# Shaping a nanobody against the RNA-binding domain protein of a Mesorhizobium helicase

This site asks a binder to cover proline-rich loops, which offer nonpolar surface but few hydrogen-bond donors, while also satisfying the polar groups of a neighboring strand and helix. The target is a DEAD box helicase DbpA/CsdA RNA-binding domain-containing protein from an unclassified Mesorhizobium, and the binder is a 118-residue nanobody. All structures and binding effects here are computed, not measured, and may be mistaken.

Target sequence: MERFGQRVRTRDVVPVPSGSPVRLSLGFLHGANTPEAARILVKRQLPLRTAHAILTEMVDHGKAFVTVPCVDDLLALKNELSSAGVIAKVHAPRPISVREVRDRT

Starting nanobody: QVQLVESGGGLVQPGGSLRLSCAASGFTISTYAMVWYRQVPGQGLEWVTSILIGGNTKYADSVKGRFTVSRDNPKSTVSLQMNSLKPEDTGVYYCMAVSITFRGEEHWGQGTQVTVSS

Predicted structure:
Amino acid sequence: MERFGQRVRTRDVVPVPSGSPVRLSLGFLHGANTPEAARILVKRQLPLRTAHAILTEMVDHGKAFVTVPCVDDLLALKNELSSAGVIAKVHAPRPISVREVRDRT
Amino acid sequence: QVQLVESGGGLVQPGGSLRLSCAASGFTISTYAMVWYRQVPGQGLEWVTSILIGGNTKYADSVKGRFTVSRDNPKSTVSLQMNSLKPEDTGVYYCMAVSITFRGEEHWGQGTQVTVSS
């Protein structure tokens, strides 16, 4: 039986429209396979230089944030990253108003 | 350096059409996925559509068949053609370039208001 091997945890999965961008924090426990994690992210339209830089920051500082451009299946992405030793958590986009965008300058 | 400026918003009656434009400067848009979000005051951002690096497009279910996103890489612009507009399409529409920073920062335009009302 492979049922509980197919899930990371159901309540950790945020509903994400197929194909939408997803904001993630990335961490690791030990022994992350960063070349494989980069390939996984590039499949979701993250440029290779950005994937490399983000994973280097994750390794150097224990955590990194990235918006992954195109996620058809969030559970699949989290499971693939987990098999490469990378722990992904989803973050909602922050509400943004026109006034807030201007005030950031 | 990086700048995104949306335009083309306005007031339109239900069933009408509107075309939004997003003008980019300071980077080469052809190497990034470009995204439209919208926001109704007091609610979170809603993903509308993306145009990916290879030119493929993705749409939220609520806009499929009514909206068409396109890019003109030589002109550094992304366009959103919105047809058969509904009151629920009302909101501020933002253009965003995905993953130009690796520190969790996204680059957004200022937004353009779309109001669909009789």
């Amino acid at each position: 039986m492979e049922r509980f091997g197919q899930r990371v945890r159901t309540r950790d999965v945020v509903p994400v429209p197929s194909g939408s961008p997803v904001r993630l924090s990335l961490g690791f426990l030990h022994g992350a396979n960063t070349p494989e994690a980069a390939r996984i992210l590039v499949k979701r339209q993250l440029p290779l230089r950005t994937a490399h830089a983000i994973l280097t920051e994750m390794v150097d500082h224990g955590k990194a944030f990235v918006t992954v451009p195109c996620v058809d299946d969030l559970l699949a992405l989290k499971n693939e990253l987990s098999s490469a030793g990378v722990i992904a958590k989803v973050h909602a986009p922050r509400p943004i108003s026109v006034r807030e965008v201007r005030d950031r300058t | 350096q990086v700048q995104l400026v949306e335009s083309g918003g306005g007031l339109v009656q239900p069933g009408g059409s509107l075309r939004l434009s997003c003008a980019a400067s300071g980077f080469t848009i052809s190497t990034y996925a470009m995204v439209w979000y919208r926001q109704v005051p007091g609610q979170g951002l809603e993903w509308v559509t993306s145009i990916l690096i290879g030119g493929n497009t993705k749409y939220a279910d609520s806009v499929k068949g009514r909206f068409t996103v396109s890019r003109d890489n030589p002109k550094s612009t992304v366009s959103l053609q919105m047809n058969s507009l509904k009151p629920e399409d009302t909101g501020v529409y933002y253009c965003m370039a995905v993953s130009i920073t690796f520190r969790g920062e996204e680059h957004w335009g200022q937004g353009t208001q779309v109001t669909v009302s009789s």

Numbering runs sequentially along each chain, not by an antibody scheme. The nanobody's framework W47 lies across target P17 and G19 to P21, its CDR2 meets target Q45 and C70, and its CDR3 reaches the strand at target T67 and the helix at target A53 and E57. Each step is compared with the baseline, the best design so far, and every change is in the binder.

## Step 1: S50P/G54L/S99T

This set is predicted to be severely damaging. In CDR2, S50 grazes target G19 and P21 and G54 has no steady partner, while S99 in CDR3 hydrogen-bonds to the backbone of target T67. The variant has no reliable placement. Proline and the loss of glycine could both strain CDR2, but neither is tested alone.

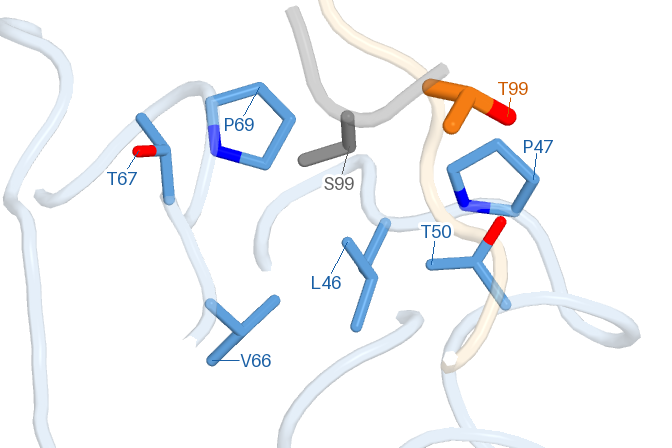
S99T overlaid on the baseline pose near target T50 and T67, with the old side chain gray, the new one orange and target residues blue. Each close-up shows one of several predicted models, with close polar atoms joined by dashes; the text goes by what most predictions agree on, which may be fewer bonds.

## Step 2: A33V/S50V

The calculation strongly disfavors this pair. A33 in CDR1 only brushes target P69, as S50 does target G19 and P21. Valines might fill such gaps, yet no dependable complex emerges, perhaps because branched side chains lack room here.

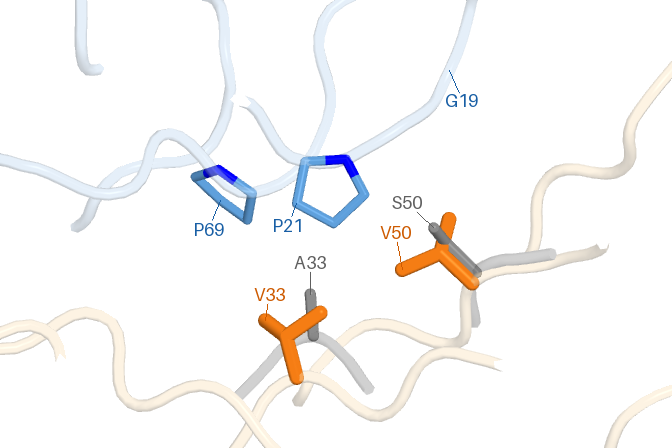
A33V and S50V near target G19, P21 and P69.

## Step 3: S99K/E106R

By the model, this variant is much less likely to bind. Both original CDR3 residues hydrogen-bond to target T67, and the variant's position is uncertain. Two long cations may suit this strand poorly, especially with target R23 nearby.

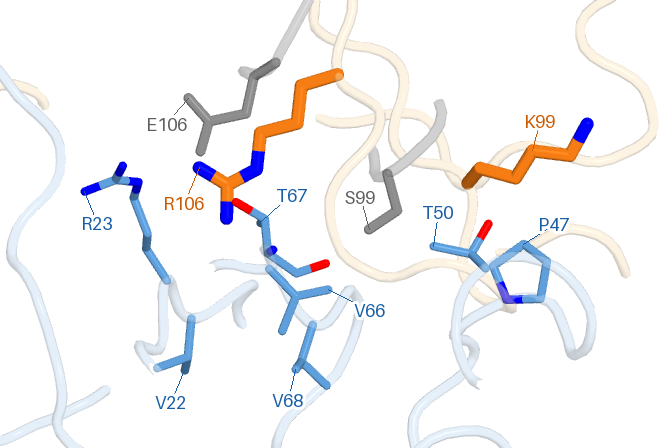
S99K and E106R overlaid on the baseline pose near target R23 and T67.

## Step 4: V35Y/S99A/G104S

These changes are predicted to be damaging. In CDR1, Y35 keeps the contact with target P21 and bonds to the backbone of target P69. A99 loses serine's bond to the target T67 backbone, while S104 makes one and touches target V66. The binder shifts, bringing its I100 to target P47 and T50 but taking its F102 off target A53. New hydrogen bonds evidently do not guarantee a better fit.

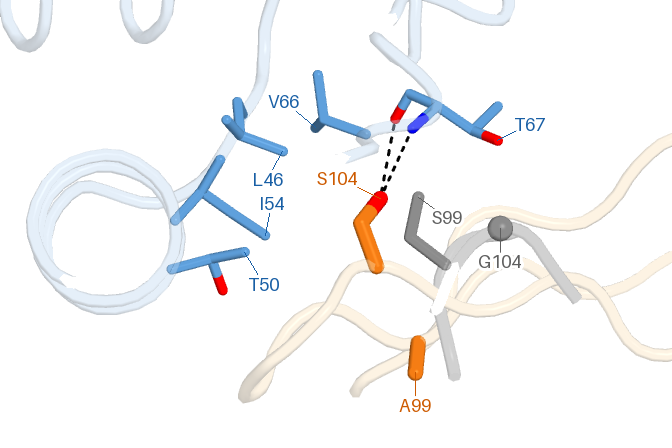
S99A and G104S near target V66 and T67, with the old binder overlaid on the new pose.

## Step 5: L52R/I53T

This CDR2 pair is heavily disfavored by the calculation. L52 rests against target Q45 and C70, and the backbone of I53 bonds to target Q45. With both side chains more polar, the model cannot settle on a complex, suggesting that nonpolar cover matters here.

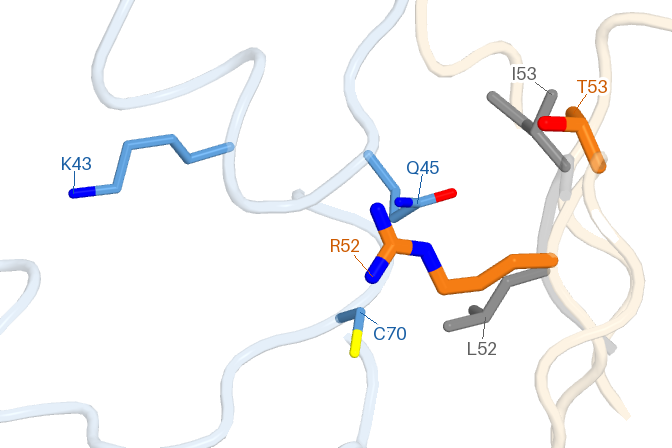
L52R and I53T overlaid on the baseline pose near target Q45 and C70.

## Step 6: L52R/G54R/F102Y

Binding becomes far less likely, by the model. Arginines replace the leucine against target C70 and the unengaged G54, while the CDR3 ring against target A53 gains a hydroxyl. No trustworthy pose results. L52R is shared with step 5, which makes it a suspect without isolating it.

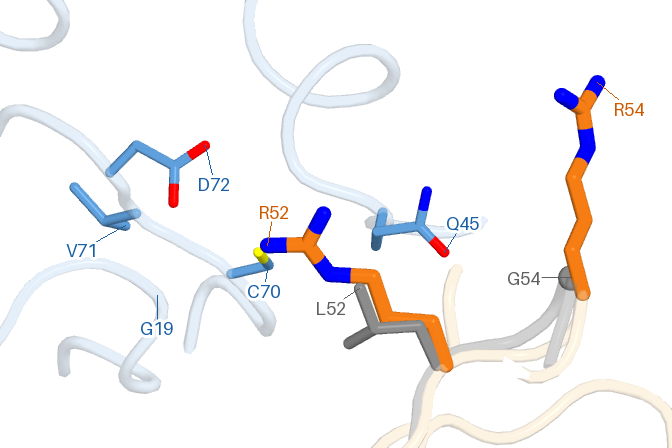
L52R and G54R overlaid on the baseline pose near target Q45, C70 and D72.

## Step 7: K58L/V98Y/S99W

The combination is predicted to be very damaging. K58 in CDR2 forms a salt bridge with target D72, which leucine cannot do. V98 in CDR3 sits against target T67 and P69, and large rings at 98 and 99 may overcrowd that strand. The resulting pose is too uncertain to confirm either explanation.

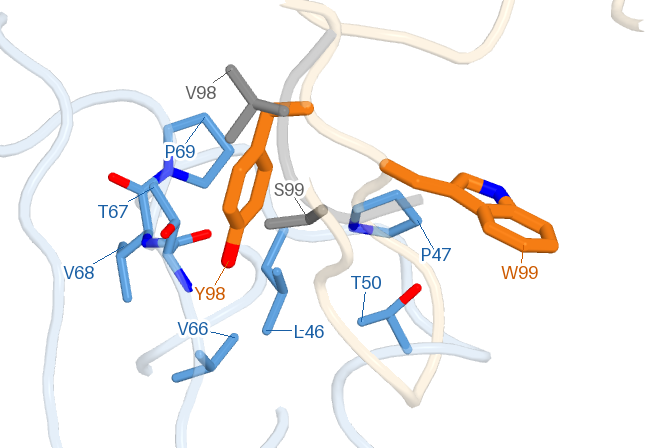
V98Y and S99W overlaid on the baseline pose near target P47, T67 and P69.

## Step 8: G54Y/E106D

The calculation disfavors these changes by a wide margin and finds no convincing complex. Aspartate keeps the charge of E106 but may fall short of target T67. Tyrosine at the previously unengaged position 54 could instead distort CDR2.

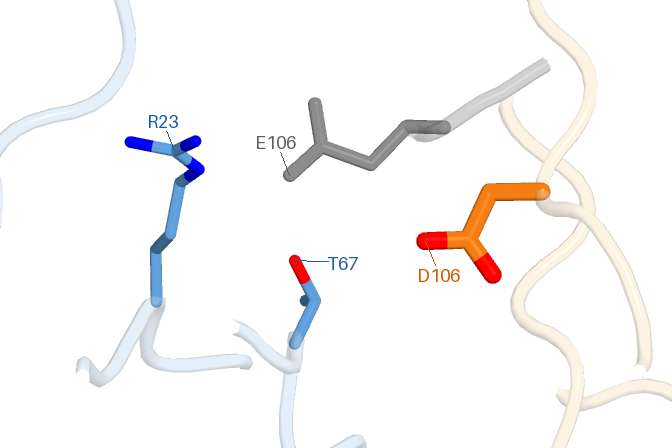
E106D overlaid on the baseline pose near target R23 and T67.

## Step 9: S99N/G104S

This variant is far less likely to bind, by the model. The changes replace the serine bonded to the target T67 backbone and a glycine that skims target F65 and V66. With no credible placement, contacts cannot show which change is responsible.

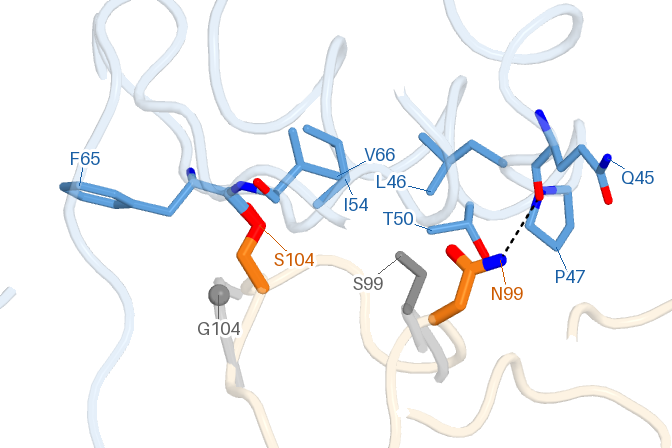
S99N and G104S near target T50, F65 and V66.

## Step 10: L52W/V98L

Enlarging these two residues is predicted to be strongly damaging. W52 keeps target C70 but trades target Q45 for P69, and L98 retains target T67 while losing P69. The binder moves, gaining contacts through its I100 and W108 but losing its S99 bond to target T67 and its R103 salt bridge with target E57. The larger shapes seem to displace CDR3.

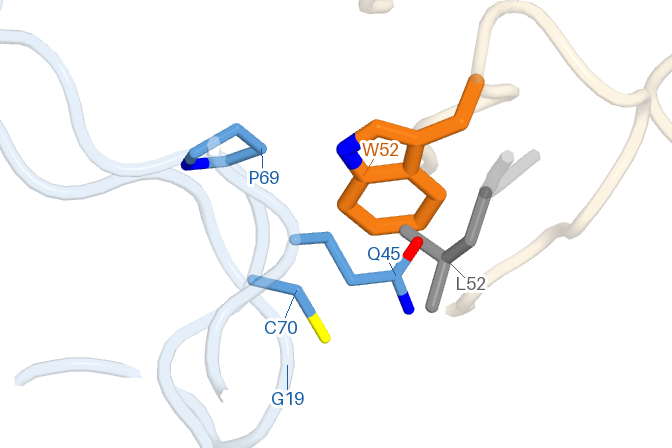
L52W near target Q45, P69 and C70.

## Step 11: Y32Q/V98I

The calculation favors this pair, and it becomes the baseline. In CDR1, Q32 gives up tyrosine's contact with target P47. I98 keeps target T67 and P69 and also reaches target P21, plausibly because it adds a carbon while preserving valine's branching. Binder G104 now forms a backbone-to-backbone hydrogen bond with target T67 as the S99 bond disappears, and binder F102 moves from target A53 to R49. Neither change can be credited alone.

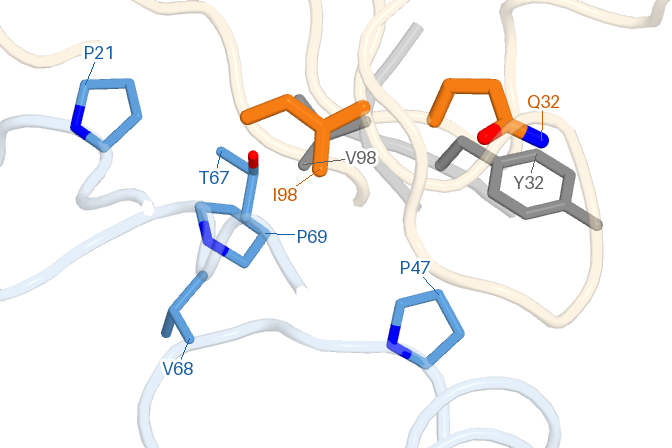
Y32Q and V98I near target P21, P47, T67 and P69.

## Step 12: T31N/A33P/G104K

These changes are predicted to be tolerated, with about the same outcome as the baseline, and are not kept. In CDR1, N31 grazes target P47 as threonine does, and P33 touches both target P47 and P69. K104 loses the backbone bond to target T67 and only brushes target D103. In the shifted pose, binder I98 leaves target P21 and binder F102 leaves target R49. Binder E105 may compensate by forming a salt bridge with target R23 and touching target F65.

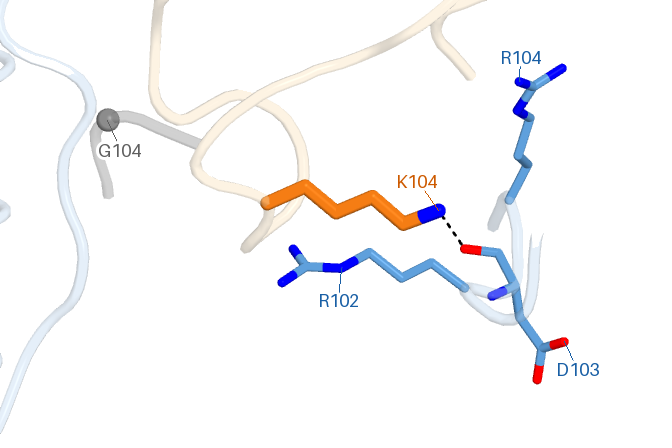
G104K near target R102, D103 and R104, with the old binder overlaid on the new pose.

## Step 13: T31Q/S99N/F102Y

This set is predicted to be highly advantageous and is carried forward as the baseline. Q31 has no steady partner. Where S99 touches target P47, N99 lies against target T50 and hydrogen-bonds to it, probably helped by the longer reach of its amide. Y102 stays against target R49. S99N and F102Y also appear in the disfavored steps 9 and 6, so accompanying residues seem to matter.

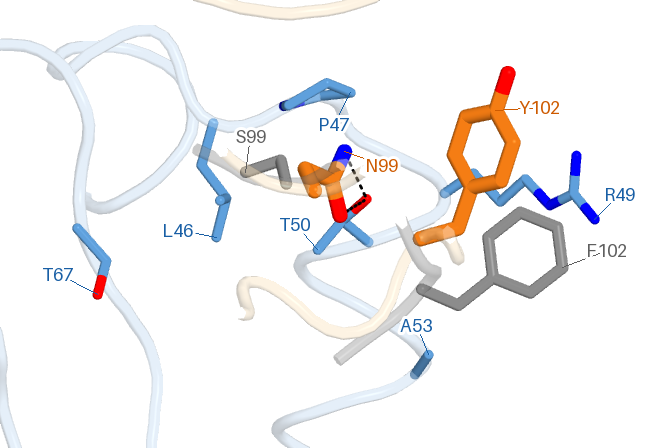
S99N and F102Y near target P47, R49 and T50.

## Step 14: K58Q/I98E/E106D

The model makes this variant much less likely to bind and gives it no firm placement. The changes affect K58 against target G19 and C70, I98 against target P21, T67 and P69, and the E106 bond to target T67. Burying a carboxylate between prolines is a plausible cost.

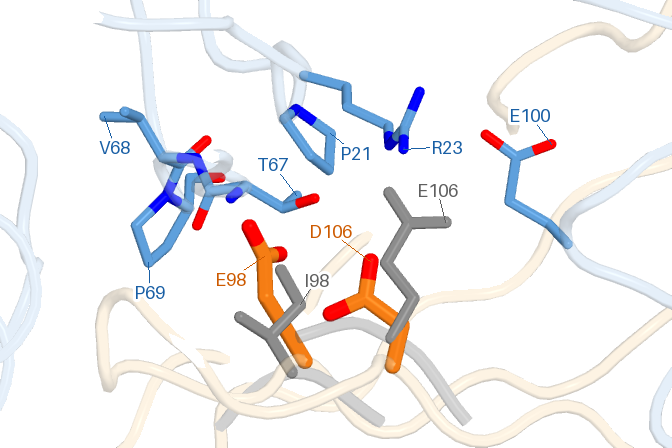
I98E and E106D overlaid on the baseline pose near target P21, T67 and P69.

## Step 15: I98V/N99S/Y102F

Restoring these starting residues is sharply disfavored by the calculation. The pose shifts, V98 misses target P21, and S99 touches target P47 and T50 without the hydrogen bond. F102 still meets target R49. Since Q31 and Q32 remain, the result supports the CDR3 changes as a group.

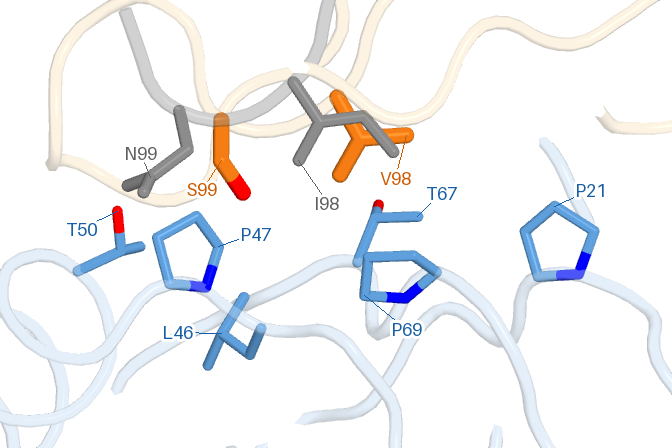
I98V and N99S near target P21, T50 and T67.

## Step 16: L52G/I98V

Trimming these side chains is predicted to be severely damaging. Glycine removes the leucine that covers target Q45 and C70, and valine shortens the reach toward target P21. No reliable complex forms, consistent with too little nonpolar contact.

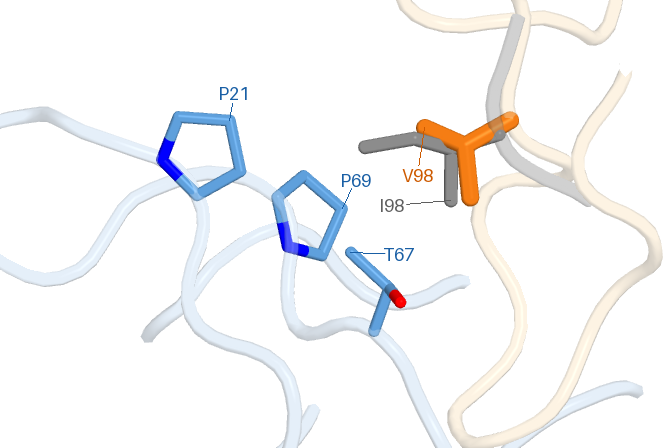
I98V overlaid on the baseline pose near target P21, T67 and P69.

## Step 17: V35Y/K58L

This pair is strongly disfavored by the calculation, which leaves the pose unresolved. Tyrosine may crowd the place where V35 meets target P21, and leucine may not reproduce lysine's fit along target G19 and C70. Each change also appears in an earlier disfavored set, but never alone.

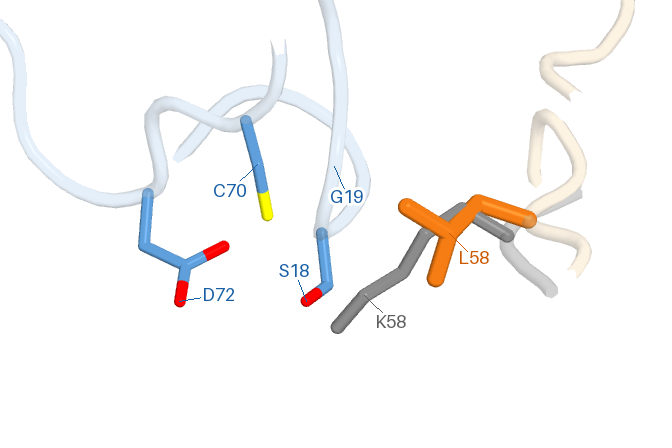
K58L near target G19, C70 and D72.

## Step 18: Y102D/R103S

With these changes, binding is far less likely, by the model. D102 leaves target R49 despite their opposite charges and merely grazes target T50 and I54. S103 retains only faint contact with target I54 and F65, part of the patch that arginine skims. The binder shifts and its N99 loses target T50, suggesting that the larger residues help position CDR3.

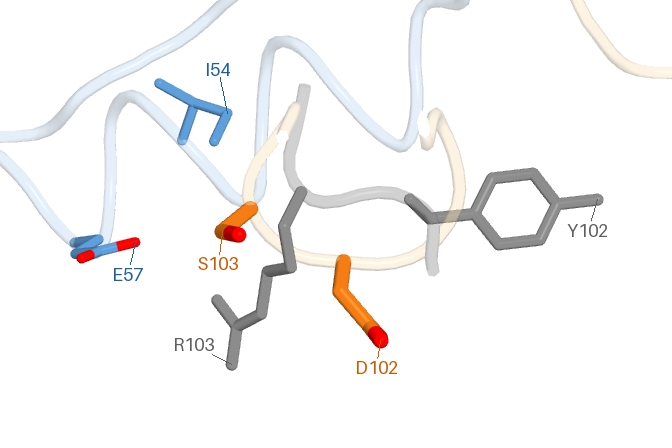
Y102D and R103S near target I54 and E57, with the old binder overlaid on the new pose.

## Step 19: S50I/I53S/N99Y

The predicted damage from this set is large. I50 gains target P69 and C70, but S53 loses isoleucine's contact with target P47, and Y99 has no steady partner in place of target T50. As the pose shifts, binder K58 leaves target C70 and binder G104 loses its bond to target T67. The new nonpolar contact apparently cannot repay these losses.

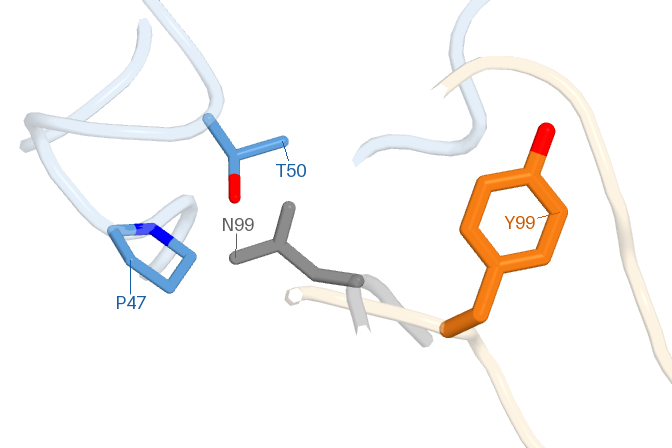
N99Y near target P47 and T50.

## What this target wants from a binder

The best design is the step 13 baseline, carrying T31Q/Y32Q/V98I/S99N/F102Y. It has a confidently modelled interface and is predicted to be much more likely to bind than the start.

Final nanobody: QVQLVESGGGLVQPGGSLRLSCAASGFTISQQAMVWYRQVPGQGLEWVTSILIGGNTKYADSVKGRFTVSRDNPKSTVSLQMNSLKPEDTGVYYCMAINITYRGEEHWGQGTQVTVSS

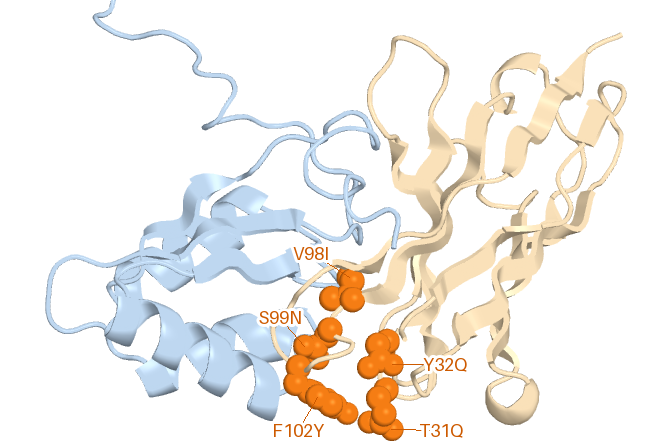
The whole final complex, with the target pale blue, the binder pale orange and side chains that differ from the start as orange spheres.

The predictions favor closely fitted nonpolar cover for the target's loops. Binder W47 spans target P17 to P21, V35 meets target P21, L52 covers target Q45 and C70, and I53 meets target P47. Binder K58 runs along target G19 and C70, and framework Y94 touches target I96, although Y94 and W47 are never varied.

In CDR3, the favored combination is isoleucine at 98 between target P21, T67 and P69, asparagine at 99 bonding to target T50, and an aromatic ring at 102 against target R49. Binder G104 and E106 hydrogen-bond to target T67, though the tolerated set containing G104K shows some latitude at 104.

The calculations argue against large rings at binder positions 35, 98 and 99, charge at 52 or 98, replacing L52 with much larger or smaller residues, and shortening or reversing the acid at 106. Every step combines changes, so these preferences for single positions remain inferences.